# Mutating a minibinder against Plasmodium falciparum P36p

The target was the 6-Cys domain of sporozoite surface protein P36p from Plasmodium falciparum.

Target sequence: VCSNVIQDVISIGNVDICVVNVNSDEAQECILNNEFGKLLLFVCNMNDAFSTTAKTHPENCPSRAFVNQSNPTENSPEVDTYSIYPNLFGTNENRLNDTYSLYSTPYSNMDIDFSCLCYGDKQDKVKHIMRINIKKT

Starting binder sequence: SEERFRRLRARLKQALMRQFRLGKRKGSGPVSEEDEKEIERLALEKASAIMAVVRRMYKRIFN

Here is the predicted structure of the unmutated complex.
């Protein structure tokens, strides 16, 4: 059974980081689990400094994301994550051909997951997944 | 503390090197010494960039 290759989480203290390599021919998935006070960082990584920048979909991940989608696609409904959690802190920026999506974990009154796609060159059909699981606190 | 961030960068570098090696093996067979040097250079560069983001955001969120 082919499933997404789950990436290791790199943790020190209250910082969790997970890296997706968009150059992989196998669909990869990063899964980060919230805990109050954590800083969660997804890196949508391109490992060739001369290639185009790795991208997220939705483009403004995590400000827009897929909600409770087990297998999101480009056609999945996007949601404004701040309308669900005004206390969520998220940012998206590019450095060295990577796109970084960063979350600060909120208190939550429900179990919910957010996800975004990560991909490289537009001709590449492999889409990778960046997912945060938020547990009811 | 600063030591925690140094440890995180080191772990990031090693994780990135593992990913880059896997990508190289699938595309071109055994990893050469020249390839290994480039892999390490790129991994360090990217780990440092990631840490800059982490440091900035850590300060914004946690003061």
């Amino acid at each position: 059974v082919c499933s997404n290759v789950i990436q290791d989480v790199i943790s020190i203290g209250n910082v969790d980081i997970c890296v997706v390599n968009v150059n992989s021919d196998e669909a990869q998935e990063c899964i980060l689990n919230n805990e109050f006070g954590k800083l969660l960082l997804f890196v949508c990584n391109m490992n060739d400094a001369f290639s185009t920048t790795a991208k997220t979909h939705p483009e403004n991940c995590p400000s827009r994301a897929f909600v409770n989608q087990s297998n999101p696609t480009e056609n999945s409904p996007e949601v404004d994550t701040y309308s669900i959690y005004p206390n969520l802190f998220g940012t998206n920026e590019n450095r060295l051909n990577d796109t970084y999506s960063l979350y600060s974990t909120p208190y939550s009154n429900m179990d919910i997951d957010f996800s975004c796609l990560c991909y490289g060159d537009k001709q590449d059909k492999v889409k990778h997944i960046m997912r945060i699981n938020i547990k009811k606190t | 503390s600063e030591e925690r961030f140094r440890r995180l960068r080191a772990r990031l570098k090693q994780a990135l090197m593992r990913q880059f090696r896997l990508g190289k093996r699938k595309g071109s067979g055994p990893v050469s010494e020249e390839d290994e040097k480039e892999i390490e250079r790129l991994a360090l560069e990217k780990a440092s960039a990631i840490m800059a983001v982490v440091r900035r955001m850590y300060k914004r969120i946690f003061n």

Nothing here was measured; every structure and outcome is a computed prediction.

## I61L

In the I61L mutant, predicted recognition of the target was poorer than in the starting design, which remained the current lead. On binder helix 2, Ile61 had rested against target Phe89 and Ser104. Leucine kept Phe89 but traded Ser104 for target Tyr103, while binder Lys46 lost its salt bridge to target Asp98. The two side chains are the same size, so branching probably mattered.

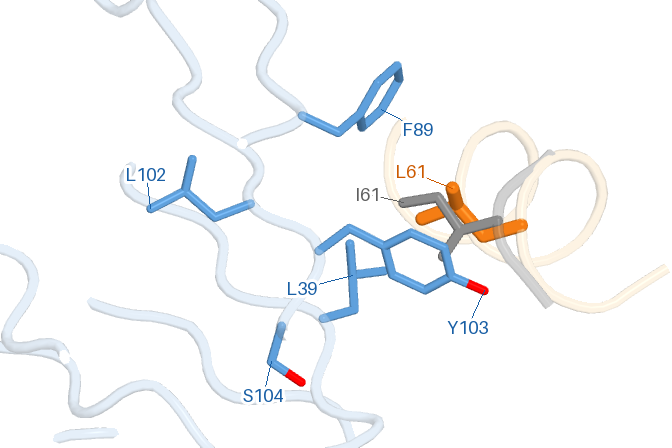
I61L, with the old side chain in gray, the new one in orange, and target residues including Phe89, Tyr103 and Ser104 in blue. Dashes in these pictures mark polar contacts in a single prediction; only those that persist from model to model count as bonds in the text.

## V53Q+V54W

Computed against the current lead, V53Q+V54W was negative for binding and was dropped. On helix 2, Val53 had touched target Glu93 and Tyr100; glutamine hydrogen-bonded to Glu93 and lay against target Arg95 and Tyr100. Trp54 kept valine's contact with target Val15 and added Leu39. However, the binder shifted, and its Arg56 lost a salt bridge to target Glu93. The new contacts may have cost the overall fit, though neither mutation can be blamed individually.

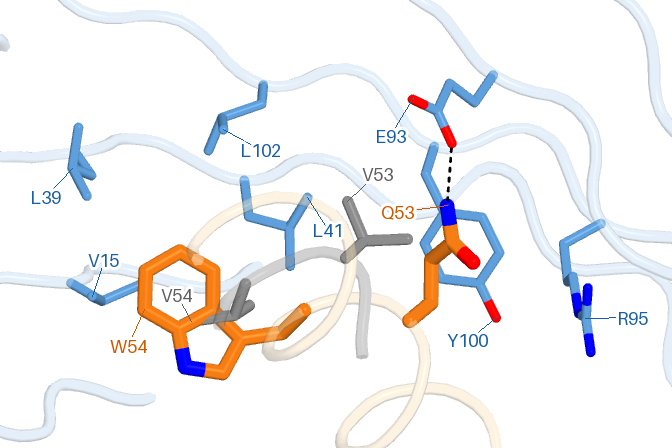
V53Q+V54W with target Val15, Leu39, Glu93, Arg95 and Tyr100.

## R11E+R60K

The R11E+R60K mutant was predicted to be a weaker binder than the current lead and was set aside. On helix 1, Arg11 had hydrogen-bonded to the backbone of target Ser11 and touched target Ile12. On helix 2, Arg60 had leaned on target Phe89. The mutant could not be placed reliably, so no new contacts explain the result. The charge reversal was chemically the more drastic change, but it was not tested alone.

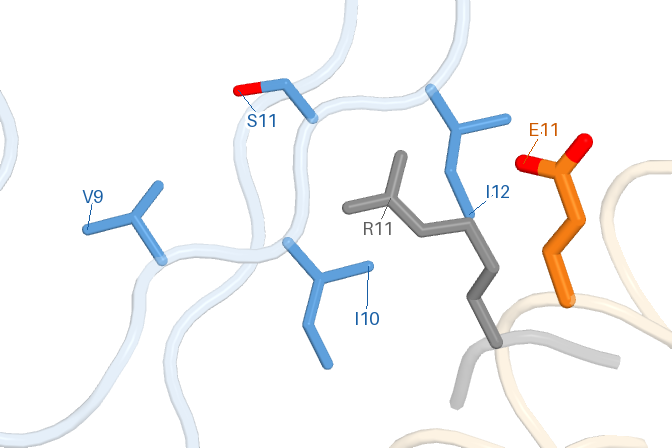
R11E with target Val9, Ile10, Ser11 and Ile12.

## Y58I

With Y58I, modelled recognition of the target was far poorer, and tyrosine stayed. Tyr58, on helix 2, had covered target Asn14, Val15 and Leu39 and hydrogen-bonded to Asn14. No dependable arrangement of the mutant complex emerged. Plausibly, a short, branched side chain could not replace the broad face of an aromatic ring.

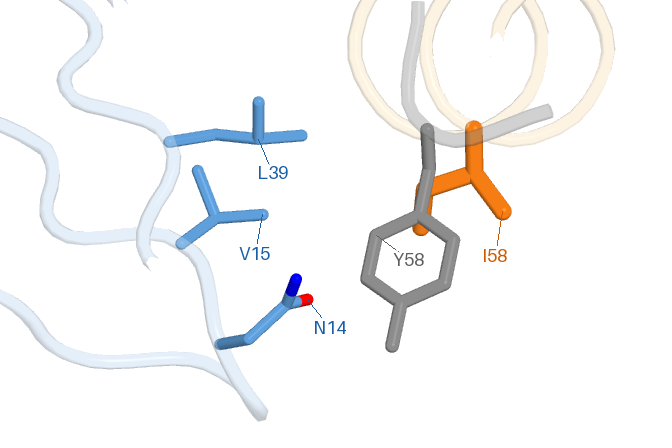
Y58I with target Asn14, Val15 and Leu39.

## A49R+R60K

The computed outcome of A49R+R60K was about flat for binding, and neither mutation was kept. On helix 2, Ala49 had touched target Arg95 and Leu96; arginine retained Leu96 and formed a salt bridge with target Asp98. Lys60 gave up target Phe89 and only grazed Thr91 and Glu93. Gains and losses may have cancelled. The result also cast suspicion on R11E in the earlier pair, without proving it responsible.

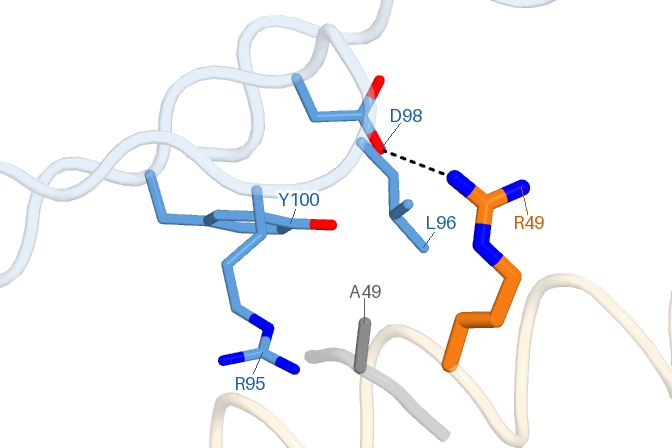
A49R with target Arg95, Leu96, Asp98 and Tyr100.

## L42R

The L42R mutant was a stronger predicted binder and became the current lead. Leu42, on helix 2, had simply rested against Asn47 in a target loop. Arginine hydrogen-bonded to that residue's backbone, suggesting that this polar loop suited a long hydrogen-bond donor better than a hydrocarbon. Elsewhere, binder Lys26 gained a salt bridge to target Asp25, and binder Val54 lost contact with target Val15.

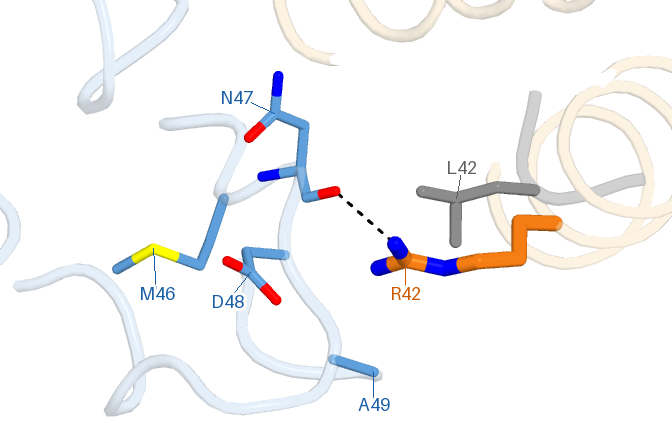
L42R with target Met46, Asn47 and Asp48.

## R11A+V53F

In the R11A+V53F mutant, predicted recognition was better, and both mutations were carried forward. Binder Arg11 had contacted target Ile10 in the current lead, whereas alanine hardly reached it. Binder Val53 had touched only target Glu93, but phenylalanine also spread over Leu41, Tyr100 and Leu102. Covering this largely hydrophobic strand surface is a plausible source of the gain, although the two mutations were never separated.

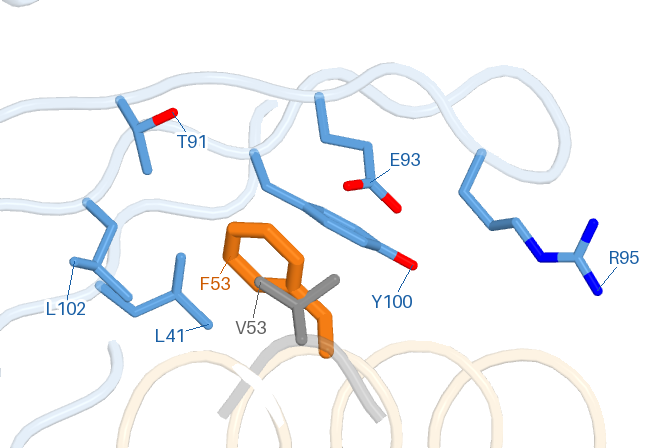
V53F with target Leu41, Glu93, Tyr100 and Leu102.

## Q19L

Computed against the current lead, Q19L left binding about level and was not adopted. Gln19, on helix 1, had hydrogen-bonded to target Gln7 and Asn21. Leucine instead nestled against target Val19 and Asn21, with a backbone hydrogen bond to target Asn47. These contacts apparently compensated for the lost side-chain bonds.

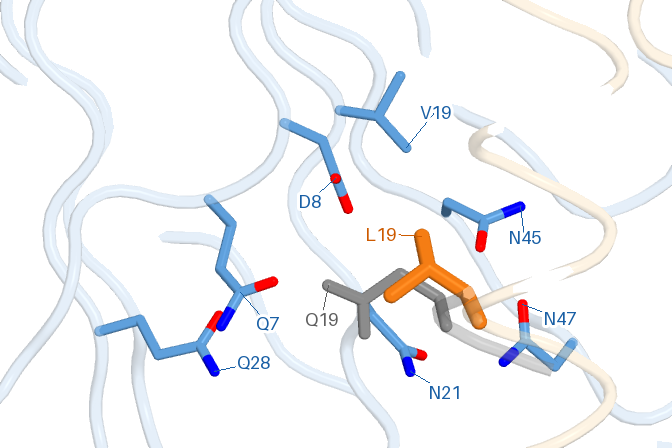
Q19L with target Gln7, Val19, Asn21 and Asn47.

## R60L

The R60L mutant was probably a weaker binder in the prediction, so arginine remained. Binder Arg60 had lain against target Phe89, which leucine only brushed. Arginine's reach, and perhaps the attraction between its charge and the aromatic ring, may have served better than added hydrophobicity.

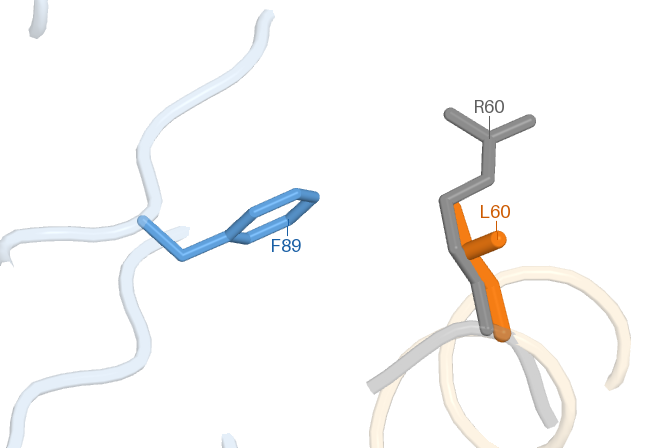
R60L with target Phe89.

## Y58W

With Y58W, modelled recognition was essentially intact, and the current lead stood. Tryptophan covered target Asn14, Val15 and Leu39 as tyrosine had, but lacked the hydrogen bond to Asn14. Read alongside Y58I, this suggested that a large aromatic surface mattered more than that bond.

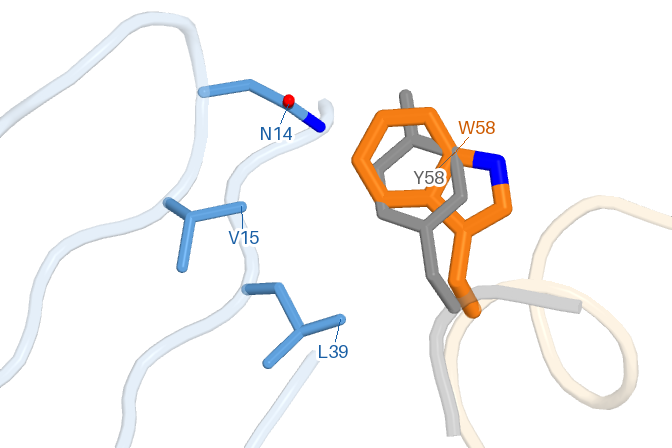
Y58W with target Asn14, Val15 and Leu39.

## R4I+Q19K

The computed outcome of R4I+Q19K was slightly positive for binding, making this mutant the current lead. Early in helix 1, Arg4 had touched target Ile12 and hydrogen-bonded to target Asn14; isoleucine lost the bond but lay against both Ile12 and Gly13. Binder Lys19 kept glutamine's hydrogen bond to target Gln7 and exchanged target Asn21 for Val19, touching it and bonding to its backbone. Either mutation could have supplied the small gain.

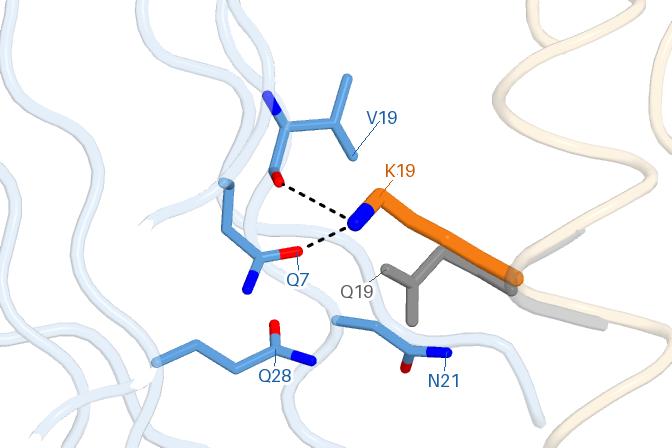
Q19K with target Gln7, Val19 and Asn21.

## A49K

Set against the current lead, the A49K mutant was a weaker predicted binder and was discarded. Alanine and lysine both touched target Leu96, and lysine made no salt bridge like the one arginine had formed here. Binder Arg42 also exchanged its hydrogen bond to target Asn47 for one to Asn97. That rearrangement may have been costly, but the contacts gave no clear explanation.

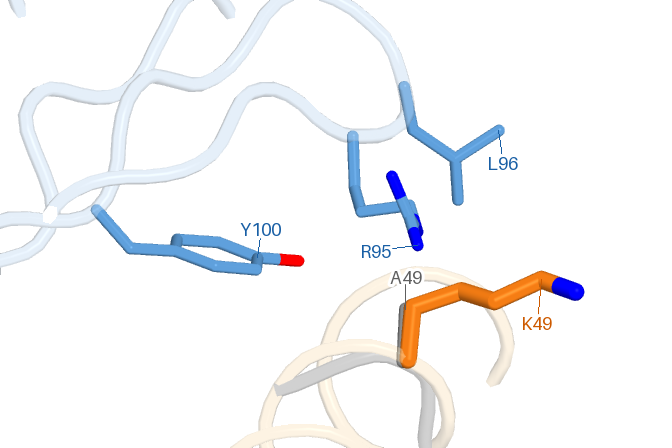
A49K with target Arg95, Leu96 and Tyr100.

## R7F

In the R7F mutant, predicted recognition was about the same, and the mutation was left out. On helix 1, arginine and phenylalanine each leaned on target Ile12. The ring found no additional partner, so arginine's aliphatic stem may already have been sufficient.

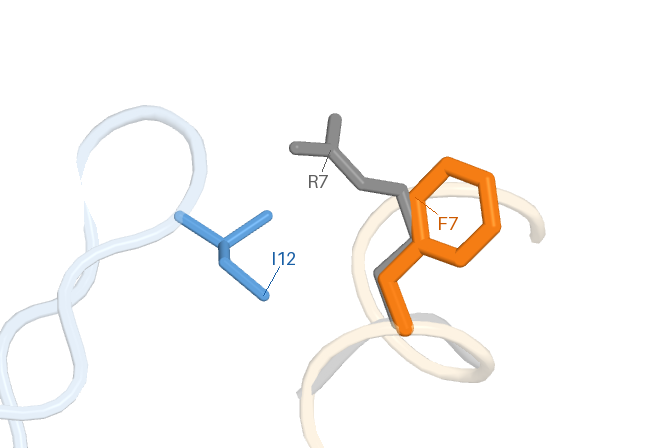
R7F with target Ile12.

## G23D

Computed binding rose slightly with G23D, which joined the current lead. Gly23, on helix 1, had made no consistent contact with the target. Aspartate hydrogen-bonded to target Asn21 and Asn47, and binder Lys46 gained a hydrogen bond to target Asn45. A carboxylate readily accepts hydrogen bonds from asparagine amides, which probably accounts for the modest benefit.

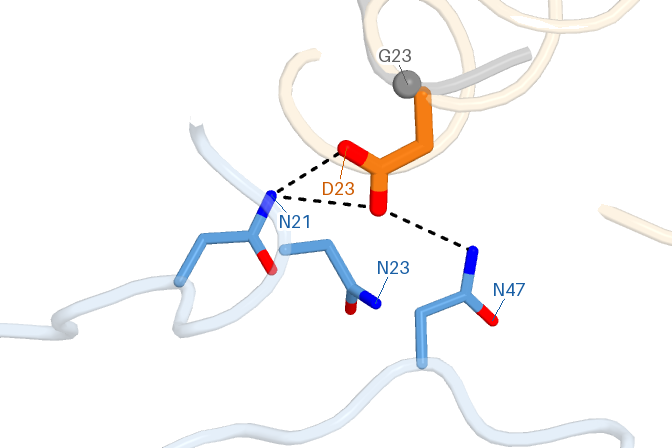
G23D with target Asn21, Asn23 and Asn47.

## K19H

The K19H mutant was predicted to be a roughly equivalent binder, and lysine was retained. Histidine gave up the hydrogen bonds to target Gln7 and the Val19 backbone, settling against target Val19 and Asn21. Binder Arg18 gained a salt bridge to target Asp8, perhaps offsetting the loss.

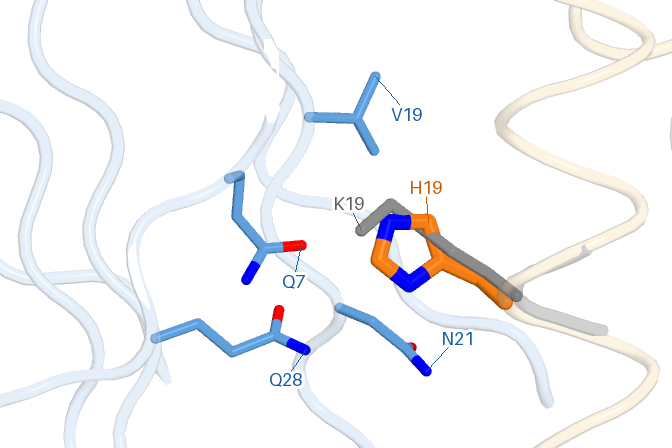
K19H with target Gln7, Val19 and Asn21.

## The final design and what the target wants

The best design overall was R4I+R11A+Q19K+G23D+L42R+V53F. It was predicted to bind far better than the start, and its interface was modelled with confidence.

Final binder sequence: SEEIFRRLRAALKQALMRKFRLDKRKGSGPVSEEDEKEIERRALEKASAIMAFVRRMYKRIFN

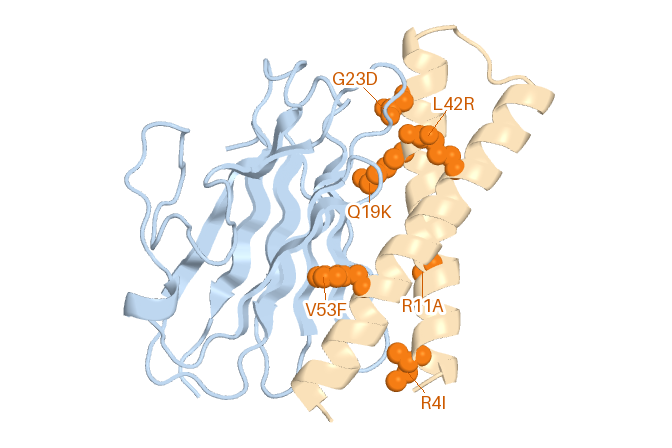
The whole final complex, with the target in pale blue, the binder in pale orange and side chains that differ from the start as orange spheres.

The predictions favored hydrophobic coverage of the target's strands. On helix 1, Ile4, Leu8 and Leu12 together covered target Ile10, Ile12, Val15 and Ile17. On helix 2, Ile50, Phe53, Met57 and Ile61 covered the surface around target Val43, Phe89, Tyr100 and Leu102. Binder position 58 favored a large aromatic ring, either tyrosine or tryptophan.

Around this core, the predictions favored polar partners: binder Asp23 and Arg42 for target Asn47, and binder Lys26, Lys46 and Arg56 for target Asp25, Asp98 and Glu93, respectively. Binder positions 7 and 19 tolerated varied side chains.

The predictions argued most strongly against isoleucine at binder position 58, and also against leucine at 61, lysine at 49 and probably leucine at 60. V53Q+V54W and R11E+R60K were disfavored as pairs.